The target was the YdhG-like domain-containing protein from Aurantimicrobium.

Target sequence: MNDVVKYNEGSDPTNRPVIDFLFEEFQQALPTATFKVWHGAPVFFLEDIPVVGYQDHKHGVKVLFWSGKDFSEPGLLGIGKHRAAGITYTEVDAINVEDLRRYLRLSSEIIWDYRQLRSQN

Starting nanobody, numbered sequentially along its chain: DVQLVESGGGSVQAGGSLRLSCAASGRTSSIKTMAWFRQAPGKEREFVVAIDLSDGSTSYADSVKGRFTISVDNAKDTVYLQMNSLKPEDTAVYYCAAGEFSWWPLELFEYWGLGTQVTVSS

Backbone model:
């Protein structure tokens, strides 16, 4: 069983519909991405660079776009000192699917190379 | 800035328990996440568990679920790792890490302790 599928099956039942929807949307938008549980949550990678992930949280599902600050999207909140930005979804019916699909397309086009940080080790 | 000091490591037989502590000092008000990582000889450092200090949400590696528990004191400047049902495979140096944000890769946590050795004999 893929570790992401196991993660999703073990998620909070309230968040599970959001998680299942996001997993399907991510796979459709990023068909060449690999994905795994990384640092405790599902992350999708293009050429070993993290691009998008989601985390089951107490009050919703947090989605992080590793290059999201560069998307110029007012719906995403910048997170941290690098280029990441995120959004929280609490109900599947409230997801703006048009926006989500635009974010996912941008995540495949605008990619900061986080591998540079790993090569410093 | 922020300093992290681990304690509580030691040697124990398989099936035993240990409790690790990580004390944070300095400018701790900016810390949003605290985590434990571990590294066995010849292996890459791996994620064990994290806690979001704002809402108490936790995320555990599969290999430790049901056996390890993270907790934090009321002042949110000390985090604990209760390790039960220990296995030889848990032998590693355990590192405390802290960051201003959740979800960061290993190299993006801003603050790290020097580690504490845990040895589990069969």
């Amino acid at each position: 069983m893929n570790d992401v599928v196991k993660y999703n099956e073990g998620s909070d039942p309230t968040n599970r519909p959001v998680i299942d929807f996001l997993f399907e949307e991510f796979q459709q938008a990023l068909p060449t991405a690999t994905f795994k549980v990384w640092h405790g949550a599902p992350v999708f990678f293009l050429e070993d660079i993290p691009v998008v992930g989601y985390q089951d949280h107490k009050h919703g599902v947090k989605v992080l776009f590793w290059s999201g600050k560069d998307f110029s999207e007012p719906g995403l909140l910048g997170i941290g000192k690098h280029r990441a930005a995120g959004i929280t979804y609490t109900e599947v019916d409230a997801i703006n699917v048009e926006d989500l699909r635009r974010y996912l397309r941008l995540s495949s086009e605008i990619i900061w190379d986080y591998r540079q940080l790993r090569s410093q080790n | 800035d922020v300093q992290l000091v681990e304690s509580g490591g030691g040697s124990v037989q398989a099936g035993g328990s240990l409790r690790l502590s990580c004390a944070a000092s300095g400018r701790t008000s900016s810390i949003k996440t605290m985590a434990w990582f571990r590294q066995a000889p010849g292996k890459e450092r791996e994620f064990v568990v994290a806690i979001d200090l704002s809402d108490g949400s936790t995320s555990y590696a599969d290999s430790v679920k049901g056996r390890f528990t993270i907790s934090v004191d009321n002042a949110k400047d000390t985090v604990y790792l209760q390790m039960n049902s220990l296995k030889p495979e848990d032998t590693a140096v355990y590192y405390c890490a802290a960051g201003e944000f959740s979800w960061w890769p290993l190299e993006l946590f801003e603050y790290w302790g020097l580690g504490t050795q845990v040895t589990v004999s069969s």

All structures and effects on binding described here came from computation, and none was measured by experiment.

## Round 1: Ser59→Asp

Assuming the binder acquired Ser59→Asp in CDR2, the complex was predicted to be less stable than that of the starting design, which served as the reference (the best design so far). Ser59 had only grazed target Gly40 and Gln55, and the variant could not be placed reliably on the target. A charged group may have been hard to accommodate there.

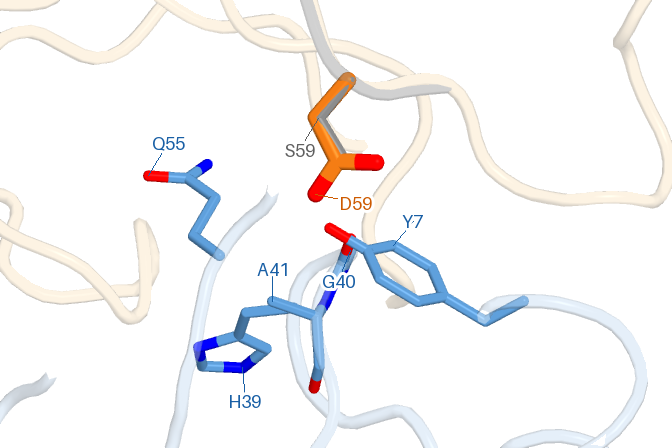
Ser59→Asp is overlaid on the reference pose near target Gly40 and Gln55, with the old side chain gray, the new one orange and target residues blue. In every panel, a dashed line is a polar contact in that particular model; some don't hold up in repeat predictions, and the text doesn't count them.

## Round 2: Asp55→Phe

The Asp55→Phe variant's predicted engagement with the target faded. In the reference, this CDR2 aspartate rested against target Lys58, whereas the variant had no dependable pose. A bulky, nonpolar ring was plausibly a poorer neighbor for lysine than a small acid. Asp55 was retained.

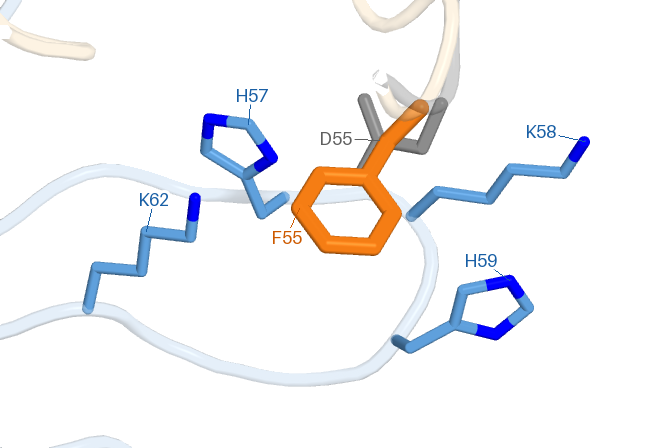
Asp55→Phe is overlaid on the reference pose beside target His57, Lys58 and His59.

## Round 3: Trp103→Thr

The computed binding outlook for Trp103→Thr, in CDR3, was negative. Trp103 had lain against target Ala41, Gly53, Tyr54, Gln55, Leu64 and Trp66, with a hydrogen bond to Gln55. No convincing pose emerged with threonine, whose short side chain probably could not span that surface, and the mutation was dropped.

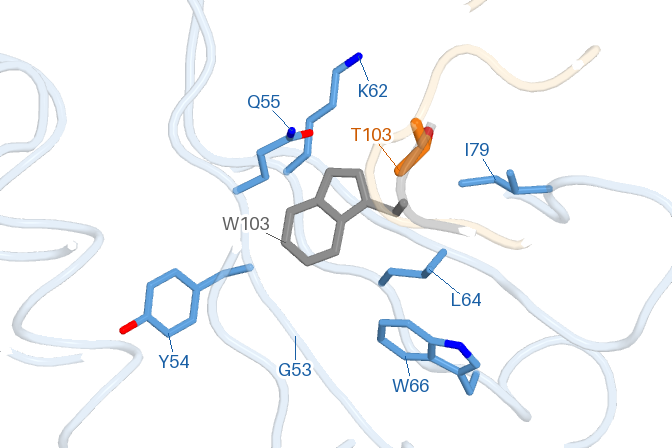
Trp103→Thr is superimposed on the reference pose near target Gln55, Leu64 and Trp66.

## Round 4: Trp103→Gln

With Trp103→Gln in the binder, the complex was expected to be less stable than the reference. The variant's placement was uncertain, so its contacts could not be read. Glutamine can form hydrogen bonds but lacks a broad, flat ring, which suggested that polarity alone could not replace tryptophan's packing.

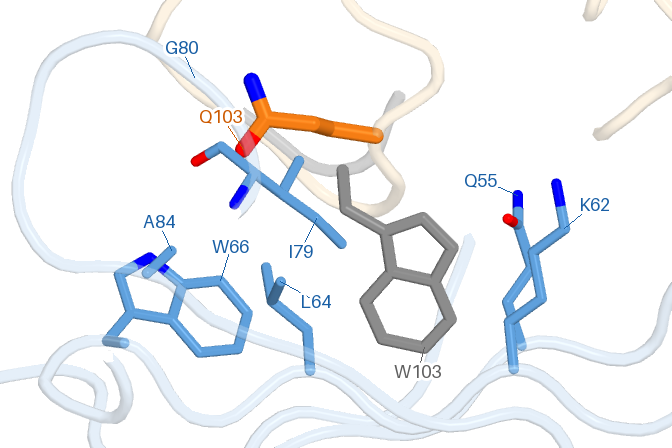
Trp103→Gln is superimposed on the reference pose near target Gln55, Lys62 and Leu64.

## Round 5: Trp103→His

Modelled engagement with the target weakened in the Trp103→His variant, for which no trustworthy pose was found. Histidine offers both an aromatic ring and a hydrogen-bond donor, but it may have been too small and polar for target Leu64 and Trp66. The reference kept Trp103.

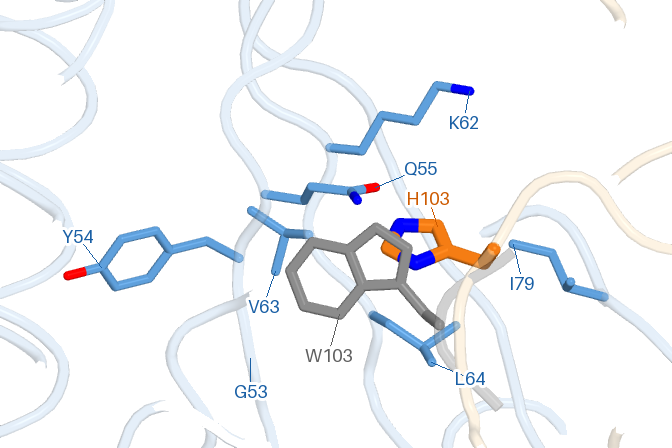
Trp103→His is laid onto the reference pose among target Tyr54, Gln55 and Leu64.

## Round 6: Asp55→Leu

For Asp55→Leu, the predicted binding outlook was neutral. Leucine gave up the contact with target Lys58 without finding a steady partner, and the pose shifted. Binder Glu44 reached target Arg118, binder Phe101 met target Lys62, and the backbone of binder Ser102 bonded to target Gln55. In exchange, binder Trp103 left target Leu64, and binder Leu106 lost its backbone hydrogen bond to target His39. Gains and losses apparently cancelled, and the reference stood.

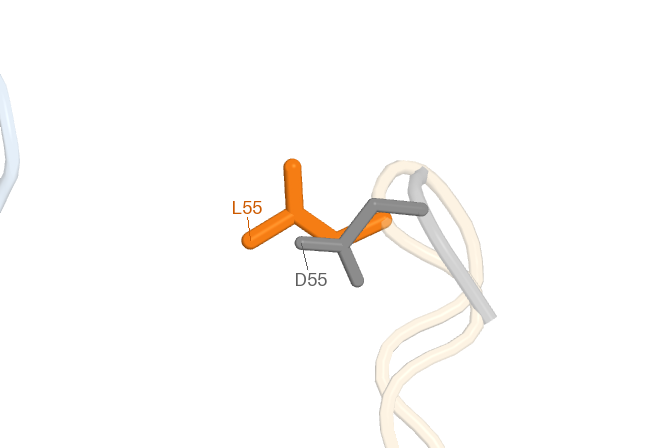
Asp55→Leu is shown with the old binder laid onto the new pose and no target residue near enough to draw.

## Round 7: Asp55→Asn and Trp103→Met

Given both Asp55→Asn and Trp103→Met, the binder was predicted to form a less stable complex. The first mutation removed a charge beside target Lys58, and the second replaced a broadly packed ring with a flexible chain. The variant had no reliable pose and was set aside, with either mutation a possible cause.

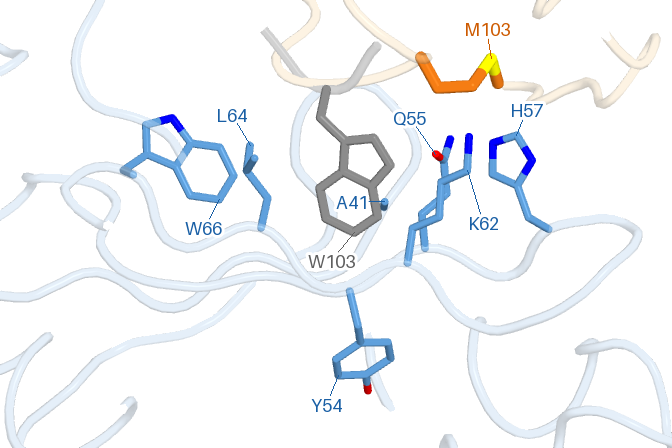
Trp103→Met is laid onto the reference pose near target Ala41, Gln55 and Trp66.

## Round 8: Ser57→His

The Ser57→His variant's predicted engagement with the target intensified, and it became the reference. In CDR2, binder Ser57 had both touched and hydrogen-bonded to target His57. The new histidine kept the contact without the bond. Its ring may have offered more packing surface, although the local contacts did not clearly explain the gain.

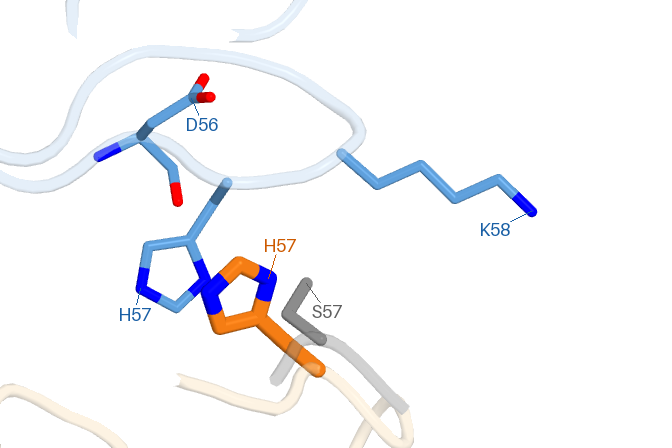
Binder Ser57→His is shown beside target Asp56, His57 and Lys58.

## Round 9: Trp103→Phe

The modelled binding outlook for Trp103→Phe was unfavorable. In the new reference, Trp103 sat differently, against target Lys62, Val63, Leu64, Ile79 and Gly86. Phenylalanine retained only Leu64. Binder Asp55 gained a hydrogen bond to target His57 and binder Trp104 met target His39, but these apparently did not make up for the lost packing. Tryptophan stayed.

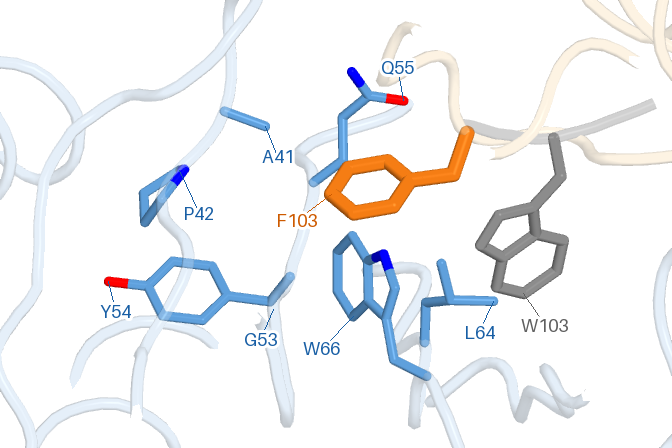
Trp103→Phe is shown with target Gln55, Leu64 and Trp66.

## Round 10: Trp103→Ala

Assuming the binder took on Trp103→Ala, the complex was computed to lose stability. Only a methyl group remained in place of the ring that had reached target Leu64 and Ile79, and the variant could not be positioned with confidence. It was discarded, in keeping with an apparent need for a large side chain here.

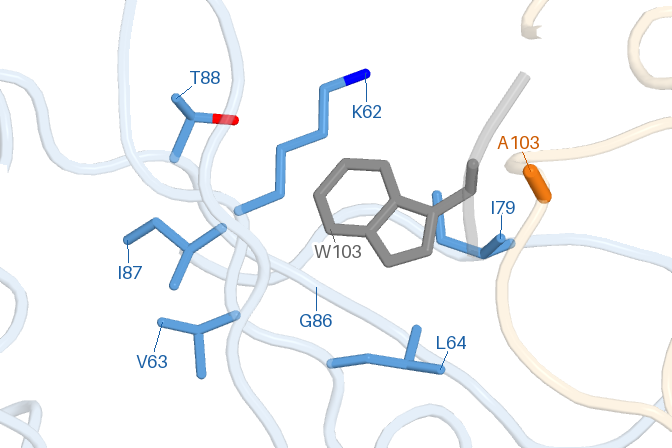
Trp103→Ala is overlaid on the reference pose near target Val63, Leu64 and Ile79.

## Round 11: Leu106→Ser

The Leu106→Ser variant's engagement was predicted to remain steady. This CDR3 leucine had leaned on target His39, and serine kept that contact while adding a hydrogen bond to it. The bond may have offset the loss of nonpolar surface. With no clear gain, the reference kept Leu106.

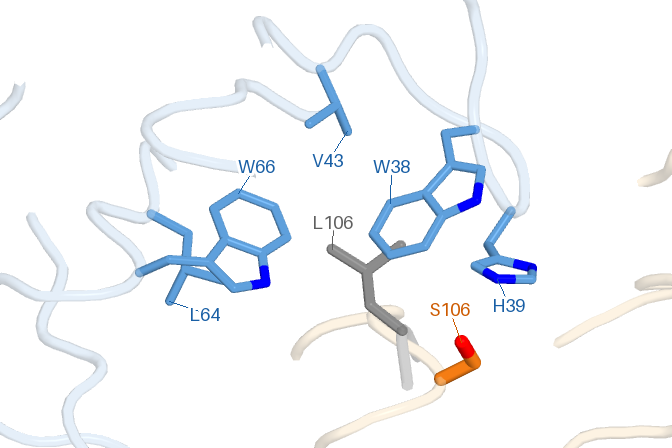
Leu106→Ser is shown near target Trp38 and His39.

## Round 12: Phe101→His and Trp103→Tyr

Together, Phe101→His and Trp103→Tyr had a positive predicted binding outlook, and both CDR3 mutations joined His57 in the reference. Binder His101 kept phenylalanine's contact with target Ile79 but not Gly80. Tyr103 held target Lys62, Leu64, Ile79 and Gly86, losing only Val63. Next to it, binder Trp104 gained a hydrogen bond to the backbone of target Trp38 and a contact with target His39.

Tyrosine thus preserved most of tryptophan's packing, and the smaller pair of rings perhaps let the loop settle better. Neither mutation could be credited alone.

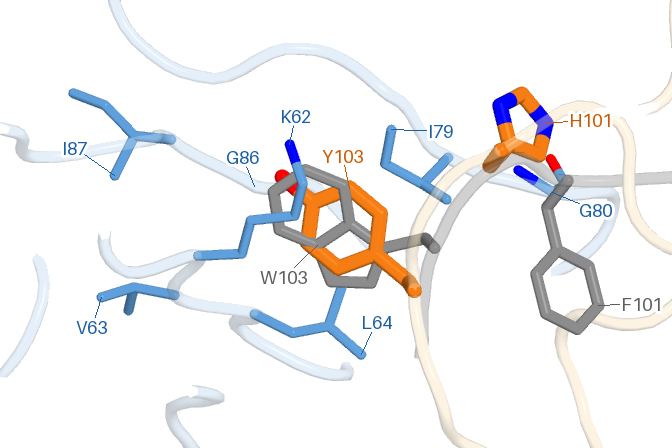
Phe101→His and Trp103→Tyr are shown with target Lys62, Leu64, Ile79 and Gly80.

## Round 13: Asp55→Asn and Tyr103→Trp

With Asp55→Asn and Tyr103→Trp, the complex was predicted to be far less stable. Asp55 had contacted target Lys58 and His59 and hydrogen-bonded to the Lys58 backbone, whereas asparagine merely brushed that loop. Tryptophan kept tyrosine's partners and regained target Val63. However, binder Ser102 lost its backbone bond to target His57 and its contact with target Lys62, and binder Trp104 lost its bond to target Trp38.

Lost hydrogen bonds seemed to outweigh the added packing, though either mutation could have been responsible. Neither was kept.

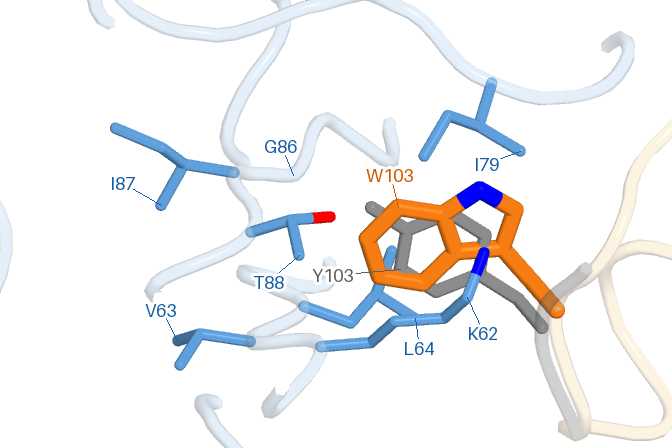
Tyr103→Trp is shown among target Lys62, Val63, Leu64 and Ile79.

## Round 14: Ser102→Arg and Leu108→Gln

Predicted engagement faded sharply in the variant carrying Ser102→Arg and Leu108→Gln, both in CDR3. Ser102 had adjoined target Lys62, where arginine could bring crowding and charge repulsion. Leu108 had covered target Leu64 and Ile79, a nonpolar patch probably ill suited to glutamine. The variant gave no dependable pose and was dropped, leaving the two effects unseparated.

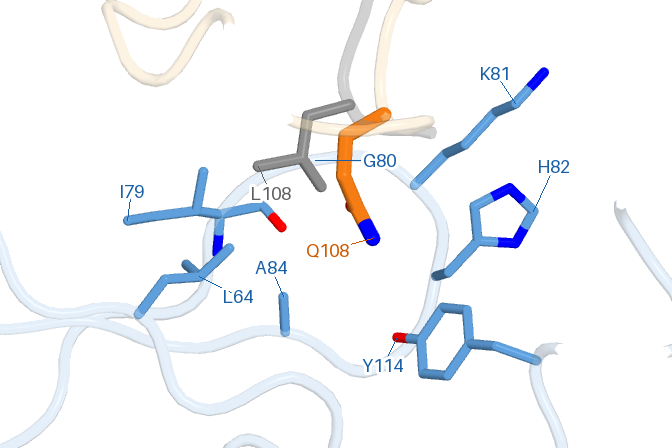
Leu108→Gln is shown near target Leu64, Ile79 and His82.

## Round 15: Asp52→Asn and Ser102→Ile

The computed binding outlook for Asp52→Asn with Ser102→Ile was negative. Asp52, in CDR2, had pressed against and hydrogen-bonded to target His57, which asparagine scarcely reached. Ile102 still touched target Lys62 but lacked serine's backbone bond to target His57. A new salt bridge from binder Glu107 to target Arg118 apparently could not compensate for the looser hold on that histidine. The pair was not carried forward.

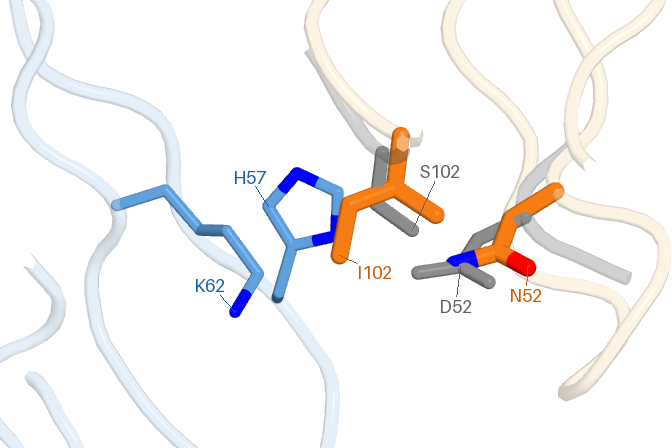
Asp52→Asn and Ser102→Ile are shown with target His57 and Lys62.

## Round 16: His57→Ser

Once the binder acquired His57→Ser, the complex was predicted to be far more stable, and this variant became the reference. The binder's histidine had bonded to the backbone of target Asp56. Serine bonded instead to that of target Lys58, while still touching target His57. Binder Asp55 gained a hydrogen bond to the backbone of target His59, binder Ser59 met target Gly40, and the backbone of binder Ser102 bonded to target Gln55. Meanwhile, binder Tyr103 left target Gly86, and binder Trp104 lost its links to target Trp38 and His39.

This mutation reversed Round 8, yet both steps were favorable. The better residue evidently depended on the intervening CDR3 mutations, after which a small side chain may have let CDR2 fit more closely.

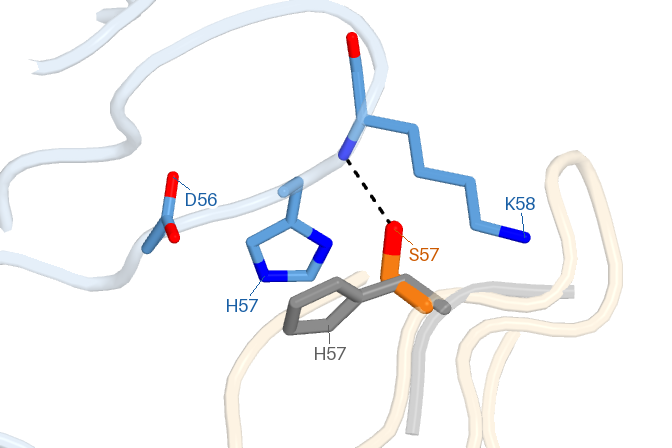
Binder His57→Ser is shown beside target Asp56, His57 and Lys58.

## Round 17: Tyr103→Ile

The Tyr103→Ile variant's modelled engagement fell steeply. Tyrosine had lain against target Gln55, Lys62, Val63, Leu64 and Ile79, and had hydrogen-bonded to the Val63 backbone. Isoleucine kept only Lys62, Leu64 and Ile79, and the hydrogen bonds just gained by binder Asp55, Ser57 and Ser102 disappeared.

Binder Asp52 formed a salt bridge with target Lys62, and binder Pro105 and Glu107 met target Leu64 and Trp38, respectively, but these gains fell short. Nonpolar bulk alone seemed insufficient at this position, and Tyr103 stayed.

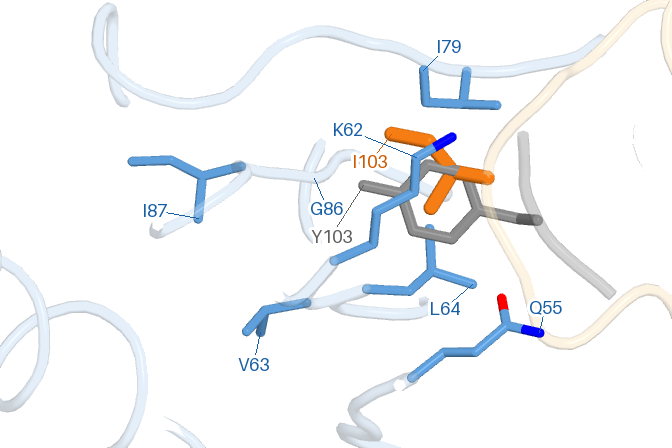
Tyr103→Ile is shown among target Gln55, Lys62, Val63, Leu64 and Ile79.

## The resulting design

The best design was the reference from Round 16. It differed from the start only by Phe101→His and Trp103→Tyr, yet its predicted binding was far better, and its interface was modelled with confidence.

Final sequence: DVQLVESGGGSVQAGGSLRLSCAASGRTSSIKTMAWFRQAPGKEREFVVAIDLSDGSTSYADSVKGRFTISVDNAKDTVYLQMNSLKPEDTAVYYCAAGEHSYWPLELFEYWGLGTQVTVSS

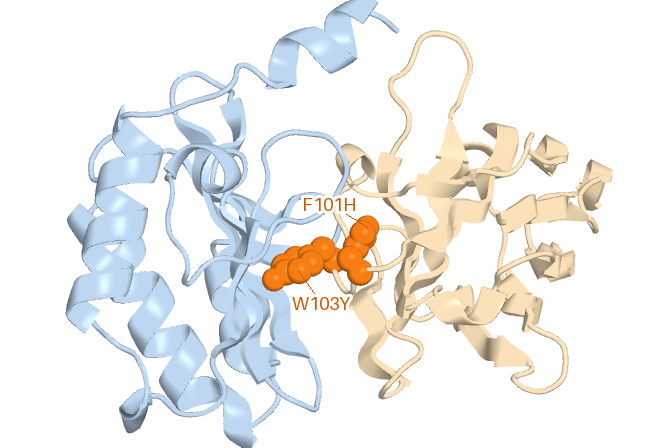
The final complex is shown with the target pale blue, the binder pale orange and the side chains from Phe101→His and Trp103→Tyr as orange spheres.

The predictions favored a large aromatic side chain able to hydrogen-bond at binder position 103, facing target Gln55, Lys62, Val63, Leu64 and Ile79. Tyrosine, accompanied by His101, did best. Replacing the resident ring with Ala, Thr, Gln, His, Phe or Ile was disfavored.

They also favored small polar residues along the target's His57 to His59 segment, where binder Asp52, Asp55, Ser57 and the Ser102 backbone supplied hydrogen bonds. Binder Ser59 suited target Gly40, and nonpolar binder Leu108 covered target Leu64 and Ile79, while position 106 tolerated leucine or serine. The evidence for positions 52, 101, 102 and 108 came only from paired mutations. Changes to avoid, by these predictions, included phenylalanine at 55, aspartate at 59, and those that traded the hydrogen bonds around target His57 for a salt bridge elsewhere.